# Nanobody changes at a surface of bacterial phosphoglycolate phosphatase

Target, a bacterial phosphoglycolate phosphatase: MFDLDGTLVDSFDDISAAFRRSFHVAGCEPPEAGVVRQMIGKPLRDMYAPWVPAETIDALIAEYRRDYAERCAERTRPYPGIVDLLDALRLRGHALAVATTKTTWMACTVLGRLGLEGRLDHVQGTDGFPHKPAPDVITHALAGVGRPGAWMIGDAVTDIAAGRAAGLRTCAVTWGVHSETQLRDAEPDAVVTTVDSLHALLLD

Starting nanobody: QVQLVESGGALVQPGGSLRLSCAASGFTLSVYYSRWYRQAPGKEREWVAGMDWDGRSTSYEDSVKGRFTISRDDARNTVYLQMNSLKPEDTAVYYCNVGDGIDYWGQGTQVTVSS

The predicted pose of the binder on its target:
Amino acid sequence: MFDLDGTLVDSFDDISAAFRRSFHVAGCEPPEAGVVRQMIGKPLRDMYAPWVPAETIDALIAEYRRDYAERCAERTRPYPGIVDLLDALRLRGHALAVATTKTTWMACTVLGRLGLEGRLDHVQGTDGFPHKPAPDVITHALAGVGRPGAWMIGDAVTDIAAGRAAGLRTCAVTWGVHSETQLRDAEPDAVVTTVDSLHALLLD
Amino acid sequence: QVQLVESGGALVQPGGSLRLSCAASGFTLSVYYSRWYRQAPGKEREWVAGMDWDGRSTSYEDSVKGRFTISRDDARNTVYLQMNSLKPEDTAVYYCNVGDGIDYWGQGTQVTVSS
Repeated sequence: MFDLDGTLVDSFDDISAAFRRSFHVAGCEPPEAGVVRQMIGKPLRDMYAPWVPAETIDALIAEYRRDYAERCAERTRPYPGIVDLLDALRLRGHALAVATTKTTWMACTVLGRLGLEGRLDHVQGTDGFPHKPAPDVITHALAGVGRPGAWMIGDAVTDIAAGRAAGLRTCAVTWGVHSETQLRDAEPDAVVTTVDSLHALLLD
Repeated sequence: QVQLVESGGALVQPGGSLRLSCAASGFTLSVYYSRWYRQAPGKEREWVAGMDWDGRSTSYEDSVKGRFTISRDDARNTVYLQMNSLKPEDTAVYYCNVGDGIDYWGQGTQVTVSS
């Protein structure tokens, strides 16, 4: 079980660009891309709140979602080694699924444009049930795959919490949103710093 | 001023139908997740149904799947729960929730299924 953004795919440039472009609707200056990157992972409303009047936020969210749906895969790429990892796991008979805070439709759109949809047995977005750290997305993904899960792999503390709540072993990856310090404080069962290390962990 | 107002709760016989409404003011429903929860007497509040911000993706708790339908009217800024084939165990106060960086709740509307 994998998170999508910051775990399988490096989507931060596309997210940052869509977020920054949306400020045009309010006529406000966006924060620098580096500042936006540090906020990614929060709800959109929380990301806008420090920079714009509260009454403008809903319009900016609407523009972000419209813009991102159109441009979500322009700069988004799998992290180096991820495709080979997925292929190796499938060859060994592992069931592979995505459990993401994106909607299932949007996650499938990203994965489809990247040519990854055929490498996954199930793609589960957060389709109206409670978001992570609640276990619901993982529970639905396990039902969709139809096999018991072994690992929840993610780059955020909410992934670790959701995986634990669903009764899975938890692996934190350090190349995404949260720092290694933040991830270790969540007490995952494993922490890996490279895709090669993730590969070794999952094939043992 | 942000407000969610549920309506449509009533007493119905088993097998009956109701449609609950949740009218939003002070914000735009279609940029957020809309959900229905319920709380039966002496039990914890439980999630029942949800709809993604884009209106395409919906999910249901297993005991209501096939009987309940969540929908949204963006022009009226209102989310609905159509409840069919009602059972006594559906008796609860039903709450509308809107989330994704916010956490707004309605006051609840009572649904009672009894002969």

The site comprises helical target residues, including Arg45, Asp58, Ile61, Ala62, Arg65 and Trp105, and loop residues, including Thr103 and Thr126 through His131. Numbering is sequential along each chain and follows no antibody scheme. All structures and outcomes are computed, with no assay behind them. Each round changes the working design, the best nanobody so far, and is compared with it.

## The CDR1 tyrosines

In round 1, with Y32F, predicted binding weakens sharply. Binder Tyr32 hydrogen-bonds to target Arg45 and Asp58 and packs against Asp58 and Ile61. Phenylalanine keeps the ring but lacks the hydroxyl, and the complex cannot be placed reliably, suggesting that this polar group helps anchor it.

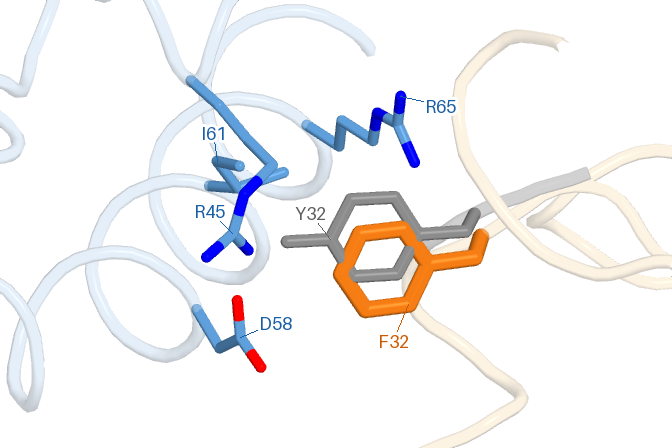
Y32F near target Arg45, Asp58, Ile61 and Arg65, with the old side chain gray, the new one orange and target residues blue. Dashes in these pictures mark polar contacts in a single prediction; only those that persist from model to model count as bonds in the text.

In round 2, Y32W with R56F in the binder greatly weakens modelled binding. The pair replaces the Tyr32 hydroxyl with a bulkier ring system and alters binder Arg56, which rests on target Trp105. No dependable pose emerges, and either change could be responsible.

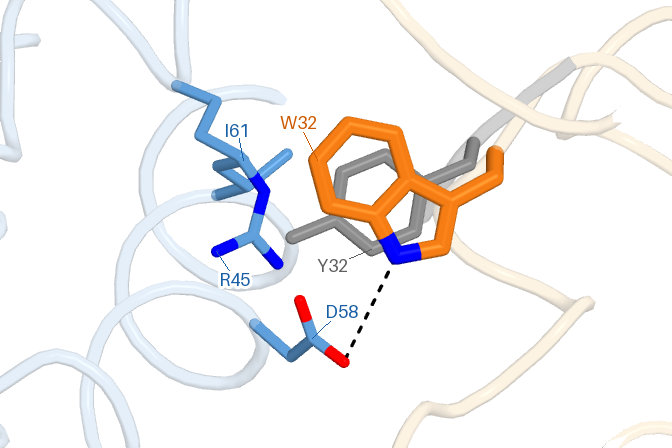
Y32W beside target Arg45, Asp58 and Ile61.

In round 3, the effect of Y33F on predicted binding is neutral. Binder Tyr33 hydrogen-bonds to the backbone of target Thr126 and packs against Thr126 and His131; phenylalanine retains only the His131 contact. This hydroxyl appears dispensable, but without a gain the starting nanobody remains the working design.

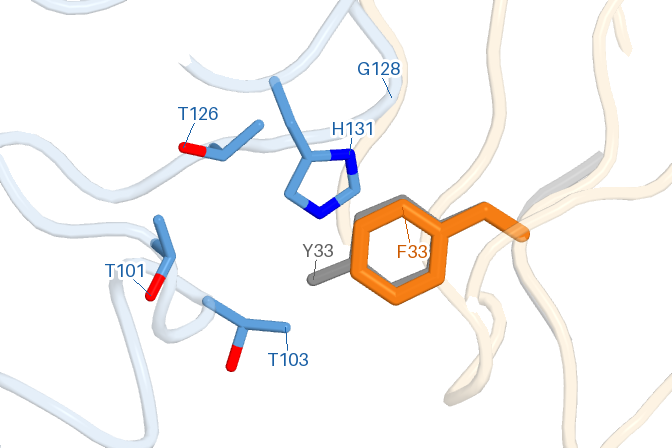
Y33F near target Thr126, Gly128 and His131.

## CDR2 and the adjoining CDR1 surface

In round 4, D52L with W53Q appears to leave the modelled nanobody much worse at binding. Binder Asp52 touches target Thr103 and lies near the like-charged Asp127, while binder Trp53 covers target Arg65 and Thr103. The variant has no reliable pose. Any benefit of removing the charge may be outweighed by leucine's bulk or the loss of the aromatic ring.

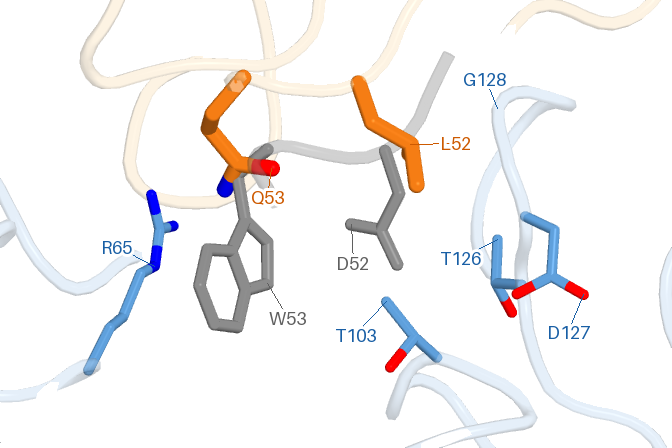
D52L and W53Q near target Arg65, Thr103 and Asp127.

In round 5, with V31G and R56S, the predicted association deteriorates severely. Binder Val31 packs against target Asp58, Ile61 and Ala62, and its backbone hydrogen-bonds to Arg65. Glycine removes that side chain, while serine offers less surface to target Trp105. Both could cost packing, but the uncertain pose cannot confirm this.

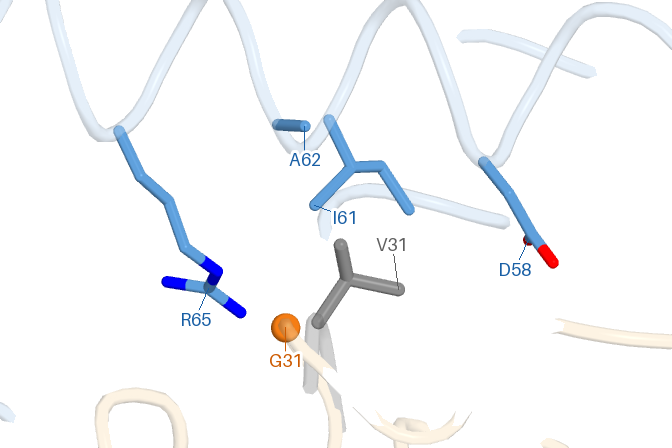
V31G, laid onto the earlier design's pose, beside target Asp58, Ile61, Ala62 and Arg65.

In round 6, once G50F is made, the computed interaction is undermined. Binder Gly50 only grazes target Asp127 and Gly128. The variant cannot be positioned with confidence, possibly because a large ring obstructs the approach of this loop.

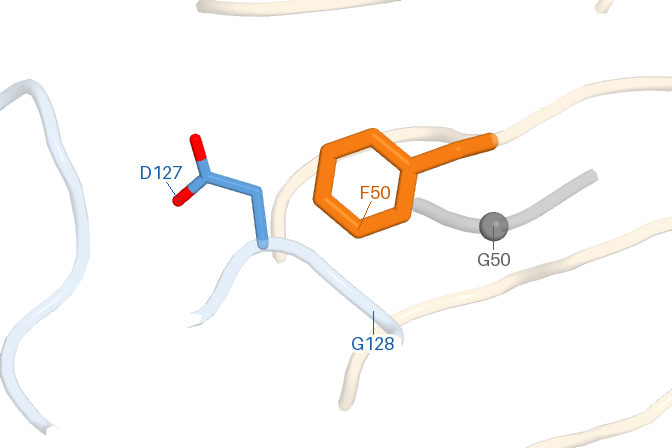
G50F beside target Asp127 and Gly128.

In round 7, with G50S, predicted binding weakens greatly, again without a trustworthy pose. Even a small polar side chain is unfavorable here, so bulk alone is an incomplete explanation. Glycine may provide either clearance for the target loop or a backbone shape the nanobody needs.

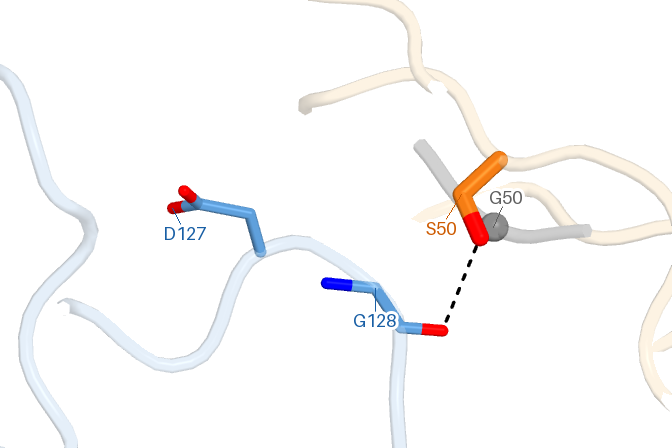
G50S beside target Asp127 and Gly128.

In round 8, V31L with R56S in the binder strongly weakens modelled binding and leaves the pose unresolved. Leucine may fit the target's Ile61 and Ala62 less well than valine does. However, rounds 5 and 8 share R56S, so disturbing the contact with target Trp105 could explain both.

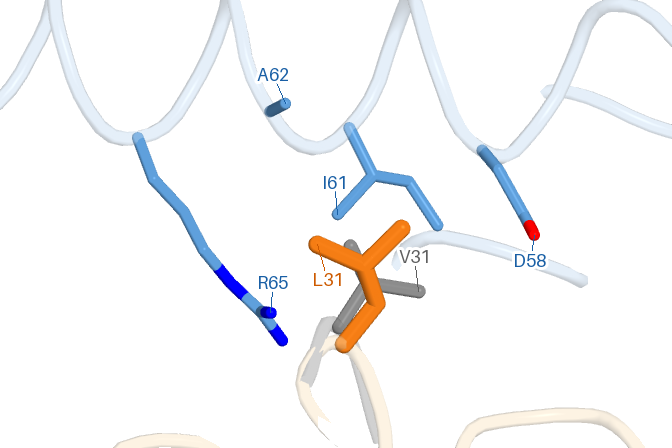
V31L beside target Asp58, Ile61, Ala62 and Arg65.

In round 9, the effect of W53D with S57V on predicted binding is negative. Aspartate could pair with target Arg65 but gives up the broad ring of binder Trp53, while valine puts a nonpolar group where binder Ser57 meets target Asp127. No convincing pose is found, and the effects cannot be separated. The working design is still the starting nanobody.

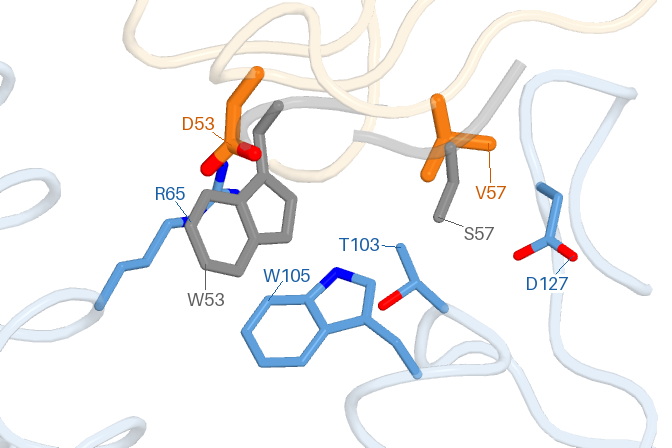
W53D and S57V near target Arg65, Thr103, Trp105 and Asp127.

## Around the Thr126–His131 loop and the edge of CDR1

In round 10, D52T appears to leave the modelled nanobody better at binding. Binder Thr52 keeps the contact with target Thr103 and packs against Asp127, where aspartate brought two negative charges together. Relief of this repulsion by a compact, neutral residue is a plausible cause.

Elsewhere, binder Arg35 gains a hydrogen bond to the backbone of target Phe129, and binder Tyr104 gains one to target Arg45. Binder Ser59 loses its backbone-to-backbone bond with target Asp127. D52T enters the working design.

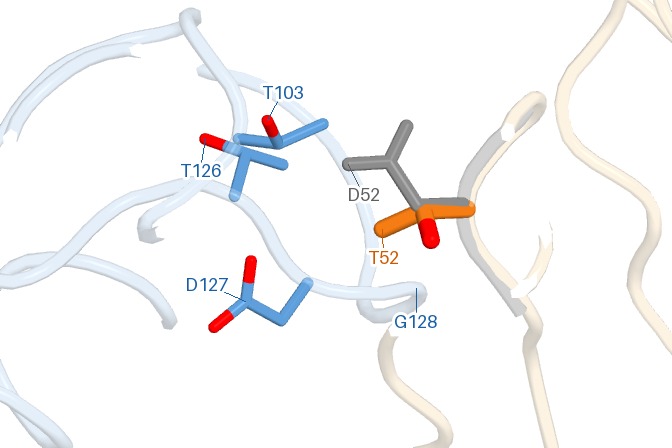
D52T near target Thr103, Thr126, Asp127 and Gly128.

In round 11, with F27Y, the predicted association seems to hold. Binder Phe27 only brushes target Asp58, and tyrosine makes similarly marginal contact with Asp58 and Arg45. The added hydroxyl finds no steady partner, and the change is not kept.

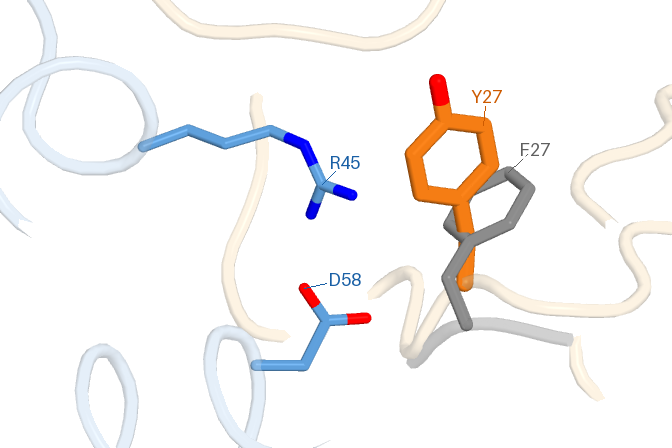
F27Y near target Arg45 and Asp58.

In round 12, once Y33D and W53Y are made, the computed interaction is strengthened. Binder Asp33 hydrogen-bonds to target His131, against which tyrosine had only packed in the working design. Binder Tyr53 contacts target Arg65 and Thr103, whereas tryptophan had retained only Arg65 after D52T.

The gain comes although binder Arg35 loses its hydrogen bonds to target His131 and the backbones of Gly128 and Phe129. A polar partner for the histidine and a better-fitting ring may each contribute, but neither is tested alone. Both changes join D52T in the working design.

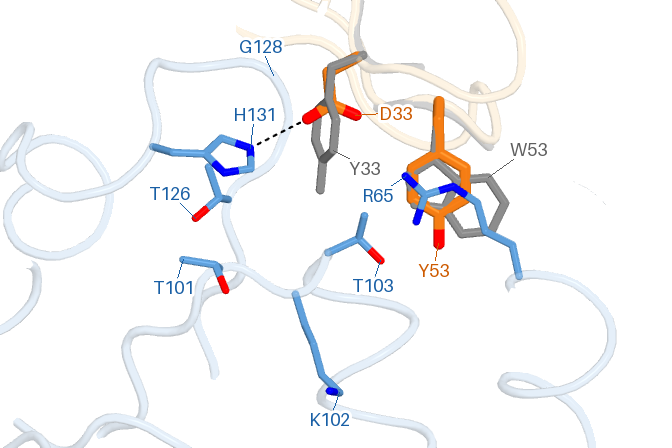
Y33D and W53Y near target Arg65, Thr103, Thr126 and His131.

## The flanks of CDR1 and CDR3

In round 13, with L29V, predicted binding holds steady. Neither leucine nor valine at this binder position makes lasting contact with the target, which is consistent with the neutral result. Leu29 stays.

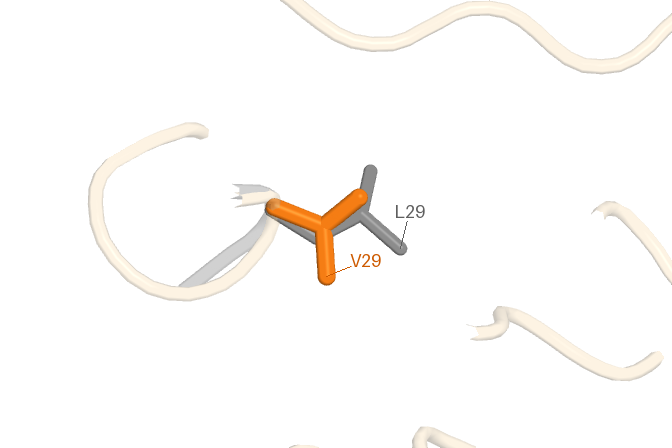
L29V, with no target residue close enough to be drawn.

In round 14, I102Y in the binder leaves modelled binding essentially as it is. Isoleucine and tyrosine both pack against target Arg45, and the larger ring and its hydroxyl add no new interaction. The working design retains Ile102.

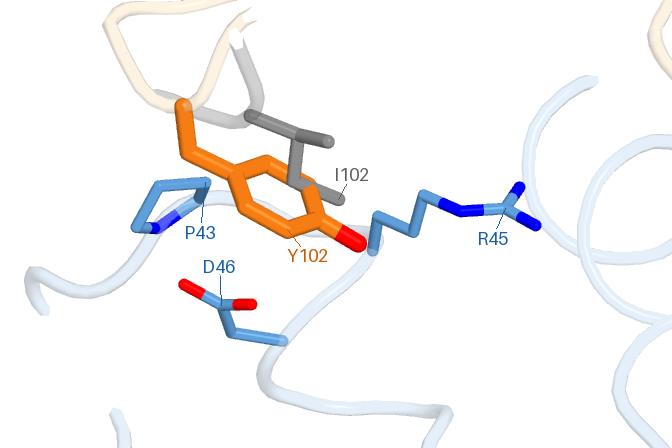
I102Y near target Pro43, Arg45 and Asp46.

In round 15, the effect of Y32R with R35L on predicted binding is negative. Binder Arg32 forms a salt bridge with target Asp58 but sits near the like-charged Arg45 and loses tyrosine's packing on Ile61. Binder Tyr104 also loses its hydrogen bond to that arginine.

Binder Leu35 packs against target Gly128, Phe129 and Pro130, which Arg35 had only skimmed. Binder Trp47 gains contact with target His140, and binder Gly50 forms a backbone bond with target Gly128. The disruption around target Arg45 may outweigh these additions, although the changes are not separated. Neither is kept.

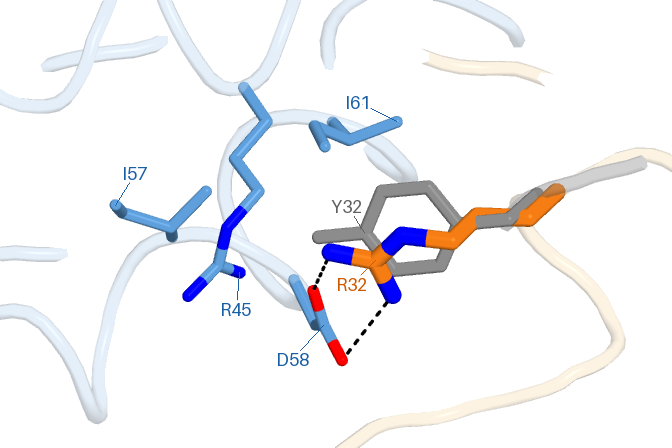
Y32R beside target Arg45, Ile57, Asp58 and Ile61.

## What the predictions favor at this site

The best design comes from round 12 and carries Y33D, D52T and W53Y. Its predicted binding is much better than that of the starting nanobody, with moderate confidence in the modelled interface.

Final nanobody: QVQLVESGGALVQPGGSLRLSCAASGFTLSVYDSRWYRQAPGKEREWVAGMTYDGRSTSYEDSVKGRFTISRDDARNTVYLQMNSLKPEDTAVYYCNVGDGIDYWGQGTQVTVSS

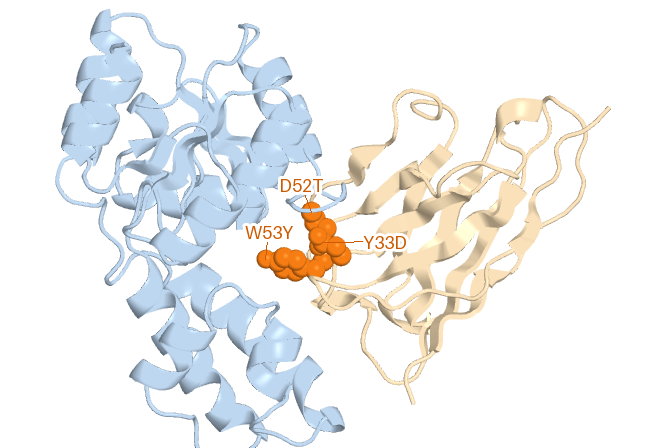
The final complex, with the target pale blue, the binder pale orange and side chains that differ from the start shown as orange spheres.

On the helical side, the predictions favor tyrosine at binder position 32, where it can hydrogen-bond to the oppositely charged target Arg45 and Asp58. Binder Thr28 and Val31 add packing and backbone bonds, Asp100 forms a salt bridge with target Arg65, and Ile102 and Tyr104 meet target Arg45. Apart from Ile102, which tolerates tyrosine, these supporting residues are not tested individually.

On the loop side, the predictions favor a compact, neutral threonine at binder position 52 beside target Asp127, and glycine at 50. They also favor the combination of aspartate at 33, facing target His131, and tyrosine at 53, covering target Arg65 and Thr103. Binder Trp47, Ser57 and Ser59 maintain contact with the target's Asp127–Pro130 segment.

The results argue against replacing binder Tyr32, adding a side chain at 50, or placing like charges near target Asp127 or Arg45. Replacing binder Val31 or Arg56, or removing the ring at 53, also appears risky, though that evidence comes only from paired changes.